Student: This site centres on an exposed helical valine, with arginines and aspartates farther out. The target is a bacterial MerR-family DNA-binding transcriptional regulator: MATTRYCLVRYEEAGQYLRIEQVAEACGVHPELIDRFVRLGLIDPVDNESELLLFELDTVPLVRKIIRLRNDLGINYAGVGVVIDLLDRLDSLERRIEILEEQIAKLIALAST

The starting minibinder, our first template, is: MTPRQRRRFLAMLEFYKSGPPDEEPLDPGVYRAARELARENGLLPEFEEAMAAFEERARRRRR

The predicted pose of the binder on its target:
Amino acid sequence: MATTRYCLVRYEEAGQYLRIEQVAEACGVHPELIDRFVRLGLIDPVDNESELLLFELDTVPLVRKIIRLRNDLGINYAGVGVVIDLLDRLDSLERRIEILEEQIAKLIALAST
Amino acid sequence: MTPRQRRRFLAMLEFYKSGPPDEEPLDPGVYRAARELARENGLLPEFEEAMAAFEERARRRRR
Repeated sequence: MATTRYCLVRYEEAGQYLRIEQVAEACGVHPELIDRFVRLGLIDPVDNESELLLFELDTVPLVRKIIRLRNDLGINYAGVGVVIDLLDRLDSLERRIEILEEQIAKLIALAST
Repeated sequence: MTPRQRRRFLAMLEFYKSGPPDEEPLDPGVYRAARELARENGLLPEFEEAMAAFEERARRRRR
């Protein structure tokens, strides 16, 4: 058949992965910075047995966020991961507070009737 | 801490433990936050080991 074994891996036109050089080019940085982000655990390559570091397309906006945080906060990249984790924790807590506030408002409404 | 957040934190610790000798230390506020995260998640020994190793390398480099 004309289709390659390729269809079996779903890589196709939409599922393209990026090499380290492509990520760096898209973000306007040197590939060594992308490698540093991998070593720091800030970004994760695709889990495969290939010798090549491959990245999902959504790695590009993540790299841009990391650079923006470093520039905005003036901290080294090693510390950015801690900040990201704290921001995620804050977001989770804010959502929990919203849920609790909604529950309280419902109880108050019931008690007012 | 999610498994992904844990892997990232451990990768940061490994970076300080055995990474480039010219990396700057964590800012004091970040250091305190990282230590608290480590304590909350049962990683305090790993955190202290990484920071001690980093300090030792930095001391030797200055000599």

Tutor: Every structure and outcome here is a prediction, with no measured affinity behind it.

Student: Binder F15 rests on target R39 and L40, while A33 grazes V82 and L86. Does F15->Y/A33->Y improve predicted binding?

Tutor: No, it regresses. Y15 keeps its partners and Y33 packs against V82 and L86, but binder R8 leaves target L42. Neither swap can be blamed separately.

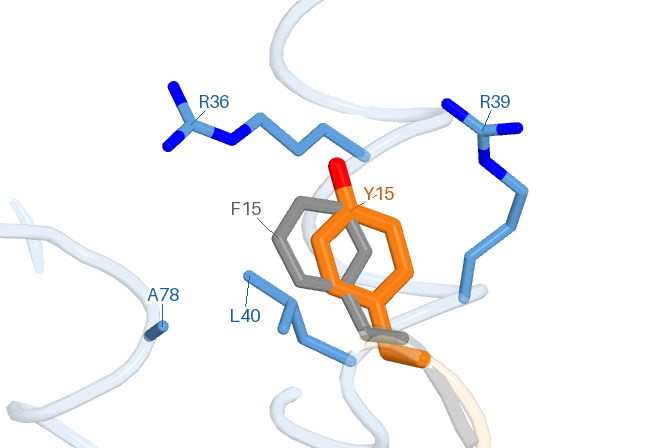
F15->Y near target R36, R39, L40 and A78, with the old side chain gray, the new orange and target residues blue. Throughout, dashed lines are the polar contacts of just the one model drawn; the description keeps to bonds found in a majority of the models.

Student: A34, in the binder's second helix, sits against target V82. Does A34->H gain or lose predicted affinity?

Tutor: It loses heavily, and no reliable pose emerges. The ring probably cannot fit where a methyl group does.

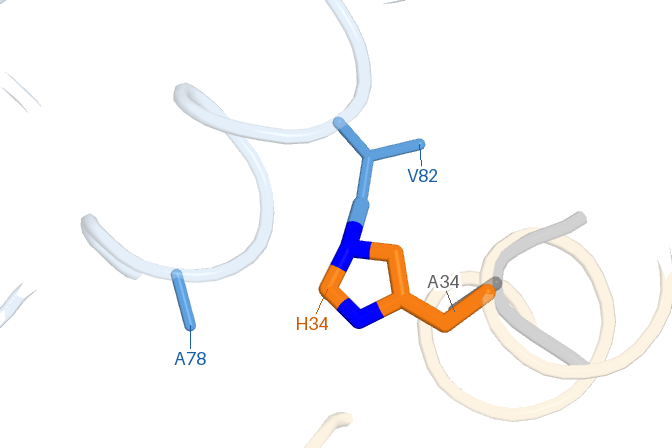
A34->H beside target A78 and V82.

Student: R8, in the binder's first helix, touches target G41 and L42 and pairs with D85. Is R8->D/A34->V a poorer binder in the model?

Tutor: Yes, far poorer, with its placement uncertain. Aspartate could repel D85, and valine could crowd V82.

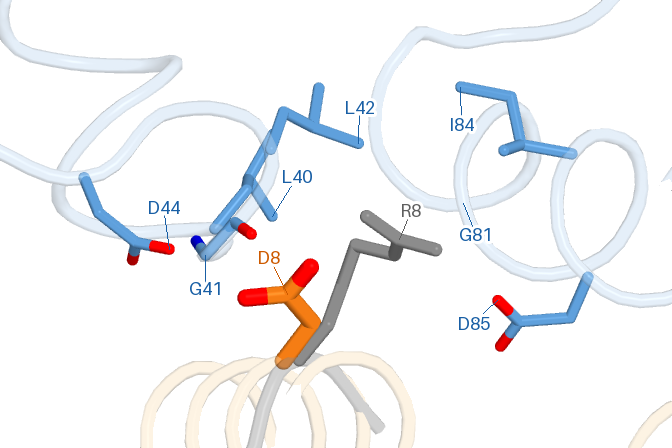
R8->D, overlaid on the template's pose, near target G41, L42 and D85.

Student: Binder loop residues P25 and L26 graze target N76 and rest on A78, respectively; L37 skims V82 and R89. Is P25->F/L26->I/L37->F a predicted improvement?

Tutor: No, a large regression, with no dependable pose. A reshaped loop or a bulky F37 could be responsible.

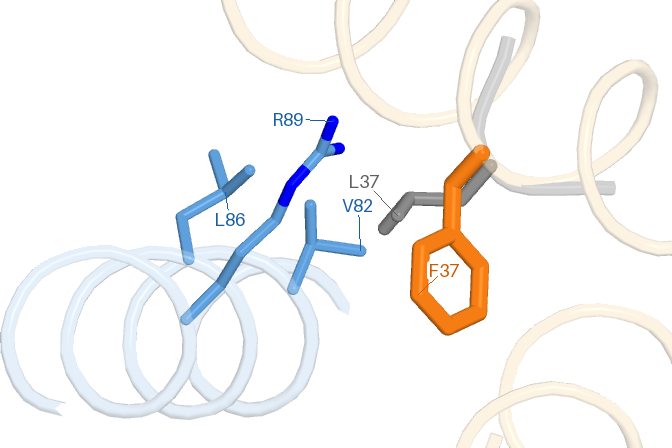
L37->F near target V82, L86 and R89.

Student: Binder E23 brushes target N76 and A78; S18 and G29 make no lasting contact. Which way does predicted affinity go with S18->D/E23->V/G29->A?

Tutor: Down. None of the new residues holds the target steadily, and losing such faint contacts explains little.

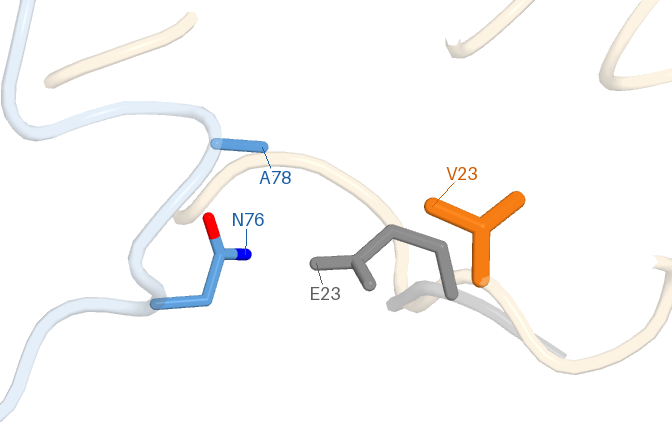
E23->V near target N76 and A78.

Student: Back to binder A34, against target V82. Is A34->E predicted to bind more poorly?

Tutor: Yes, much more poorly, without a trustworthy pose. Together with histidine, this suggests a tight, nonpolar spot.

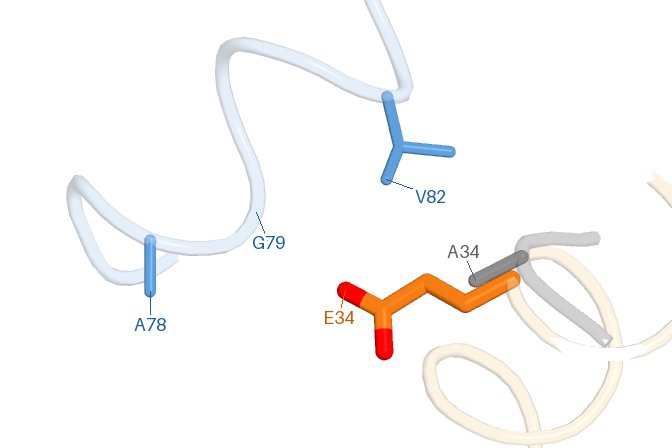
A34->E, overlaid on the template's pose, beside target A78, G79 and V82.

Student: Binder A11 lies lightly against target R39, L40 and G41. Does A11->F improve modelled binding?

Tutor: No, it regresses sharply and the pose becomes uncertain. There may be little room beside that stretch of target backbone.

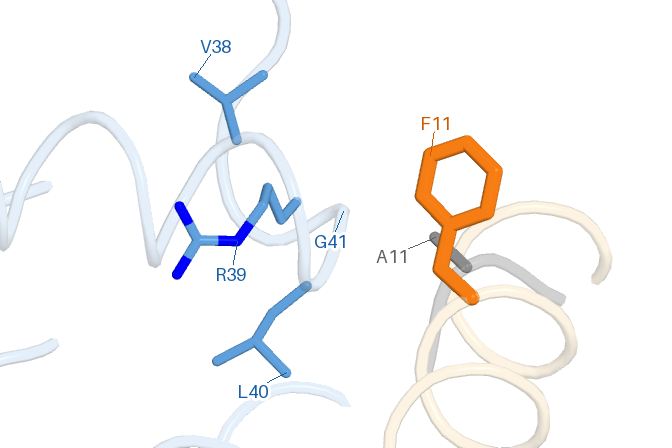
A11->F facing target V38, R39, L40 and G41.

Student: Binder Y16 hydrogen-bonds to target N76 and packs on A78; P20 grazes R39. Does Y16->F/P20->V gain or lose predicted affinity?

Tutor: It loses. F16 keeps A78 but lacks the hydroxyl for N76, a plausible cost that a new bridge from binder E23 to target R36 does not offset. V20 still grazes R39, but may also contribute.

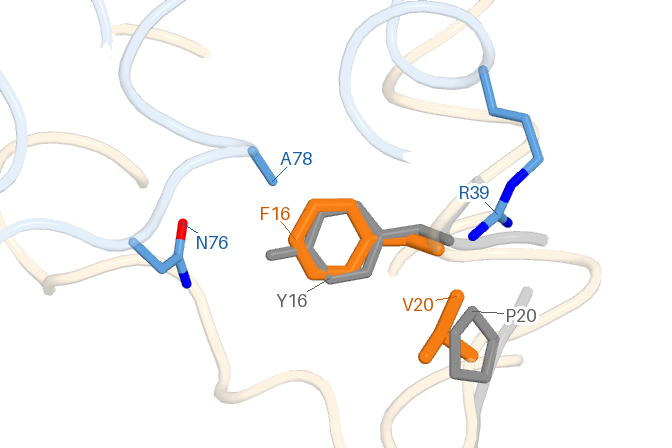
Y16->F/P20->V near target R39, N76 and A78.

Student: Is Y16->T, at that same position, computed to bind more poorly?

Tutor: Yes, far more poorly, with no convincing pose. Threonine has a hydroxyl but is probably too short to replace the ring's packing or reach target N76.

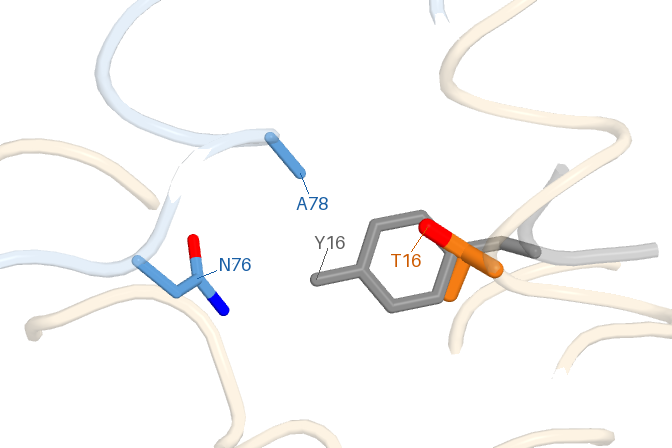
Y16->T near target N76 and A78.

Student: Binder E40 forms a salt bridge with target R89, and A33 grazes V82 and L86. Is A33->L/E40->H a predicted improvement?

Tutor: No, a regression. L33 adds no firm packing and H40 lets go of R89. The lost charge pair may be the cost, though binder E23 picks up target R36.

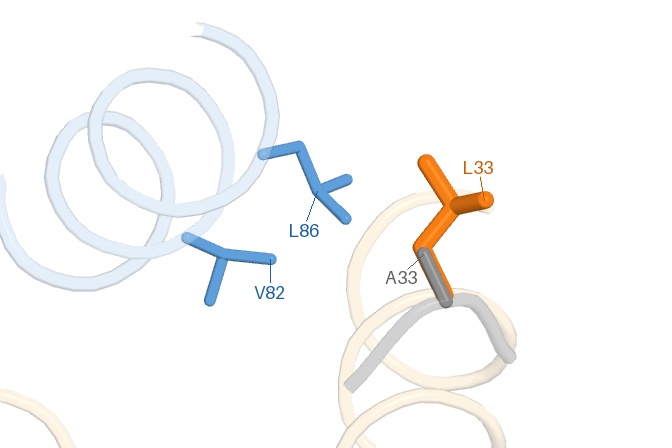
A33->L near target V82 and L86.

Student: Binder M12 lies on target A78 and V82, L26 on A78, and F9 has no steady partner. How does F9->S/M12->Y/L26->Q affect predicted affinity?

Tutor: It falls steeply, leaving the pose unresolved. Disturbed hydrophobic packing around A78 is plausible, though F9 might also support the binder's fold.

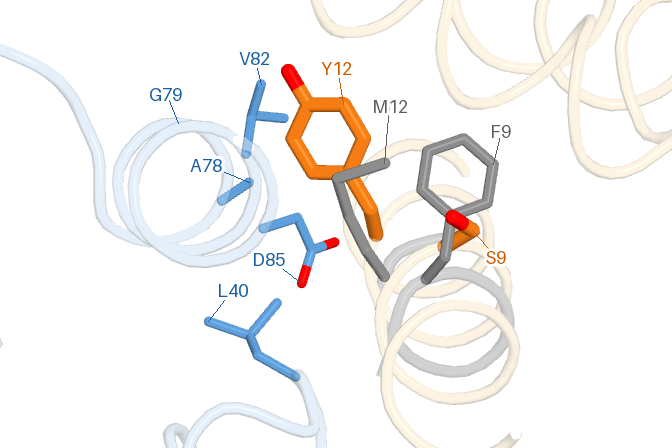
M12->Y/F9->S near target L40, A78, V82 and D85.

Student: Binder A11, E23 and A33 all touch the target only lightly. Is A11->R/E23->A/A33->L poorer in the model?

Tutor: Yes, far poorer. R11 bonds to target V38's backbone and packs on G41, L33 meets L86, and A23 has no steady partner. Binder R4 loses its bridge to target D44, perhaps because a bulky residue at 11 nudges the helix.

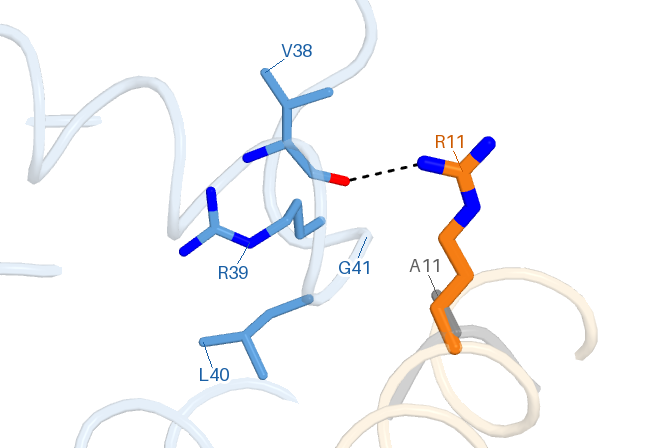
A11->R facing target V38, R39, L40 and G41.

Student: Binder Q5 and R8 both meet target D85, while V30 nestles against I75, G79 and V82. Does Q5->G/R8->D/V30->A improve predicted binding?

Tutor: No, it regresses badly, without a reliable pose. Charge repulsion, a looser helix and reduced hydrophobic packing are all candidates.

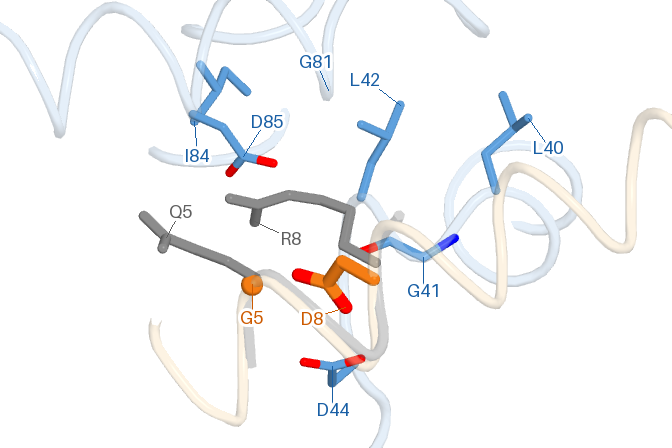
R8->D/Q5->G, overlaid on the template's pose, near target G41, L42 and D85.

Student: A53, in the binder's third helix, has no steady target contact. Does A53->V gain or lose predicted affinity?

Tutor: It gains, and this mutant becomes the template. V53 stays off the target too, so contacts don't explain it; better packing within the binder is one guess.

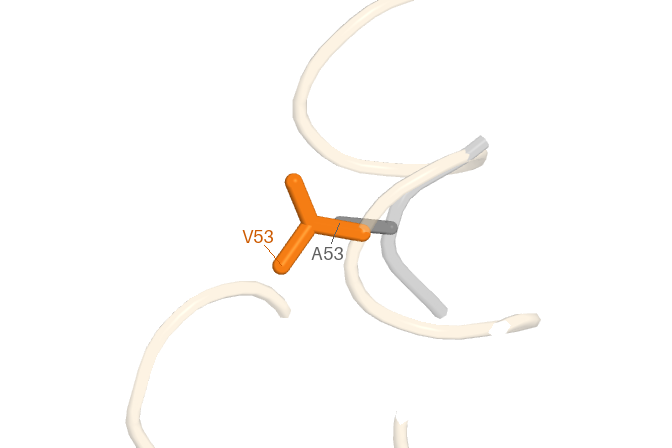
A53->V, with no target residue close enough to show.

Student: Binder R8 still touches target G41, L42 and D85. Is R8->L predicted to bind more poorly than the new template?

Tutor: Yes, much more poorly, and its placement is uncertain. A branched, greasy side chain probably suits this polar spot badly.

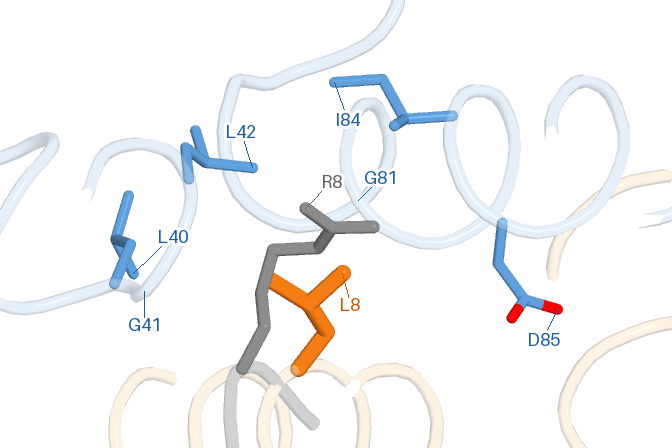
R8->L near target G41, L42 and D85.

Student: Is R8->Q a predicted improvement, then?

Tutor: No, it is neither better nor worse, so the template keeps R8. Glutamine packs on target G41, L42 and G81 without the D85 bridge. A long, polar side chain seems to matter more than positive charge.

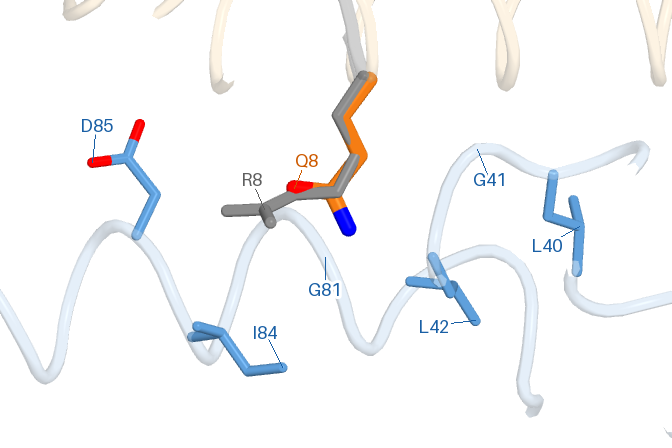
Target G41, L42, G81 and D85 around R8->Q.

Student: In the binder's loop, E24 packs on target N76 and bonds to it through its backbone, while D27 touches I75. Does E24->G/D27->E gain or lose predicted affinity?

Tutor: It gains, and both swaps enter the template. G24 keeps the backbone bond, E27 retains I75 and bonds to N76's backbone, and binder E23's backbone also engages N76. Glycine's flexibility and glutamate's reach may help the loop settle.

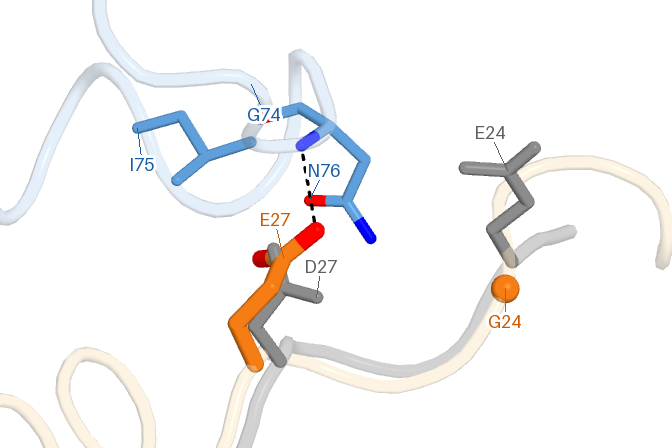
D27->E/E24->G near target G74, I75 and N76.

Student: Binder F15 now rests on target R36, R39 and L40, L37 skims V82 and R89, and G29 has no steady partner. Is F15->Y/G29->L/L37->M poorer in the model?

Tutor: No, it is better, and all three swaps are kept. Y15 keeps its partners, L29 stays off the target, and M37 packs on V82 and L86. Binder R8 bonds to G41's backbone and D22 meets R36, though E23 loses its N76 bond. Flexible methionine may fit the patch better, but no swap is isolated; Y15 also appears in an earlier mutant that loses ground.

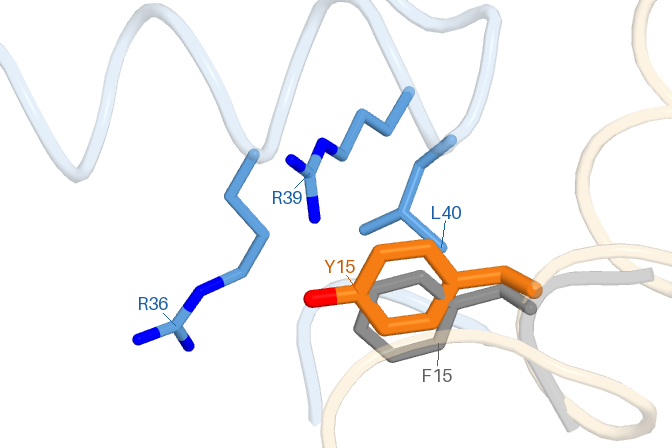
F15->Y against target R36, R39 and L40.

Student: Which design is best overall?

Tutor: That one, combining F15->Y/E24->G/D27->E/G29->L/L37->M/A53->V. It is predicted to bind far better than the start, with a confidently modelled interface: MTPRQRRRFLAMLEYYKSGPPDEGPLEPLVYRAAREMARENGLLPEFEEAMAVFEERARRRRR

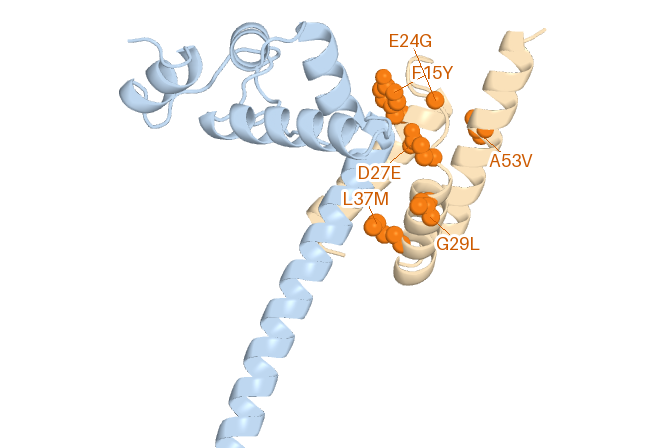
The final complex, with the target pale blue, the binder pale orange and side chains that differ from the start as orange spheres.

Student: So what does this target want?

Tutor: The predictions favor nonpolar cover over target I75, A78, V82 and L86, supplied by binder M12, L26, V30, M37 and a small A34. They favor aromatics at binder 15, against target R39 and L40, and at 16, over A78, although Y16's bond to N76 is absent from the final model. The binder's loop holds target N76 through backbone hydrogen bonds, and binder 8 suits a long polar residue, arginine or glutamine.

Around the rim, binder R4 pairs with target D44, E40 with R89, and D22 and E23 with R36. The predictions argue against bulk at binder 11 or 34, threonine at 16, and leucine or, probably, aspartate at 8.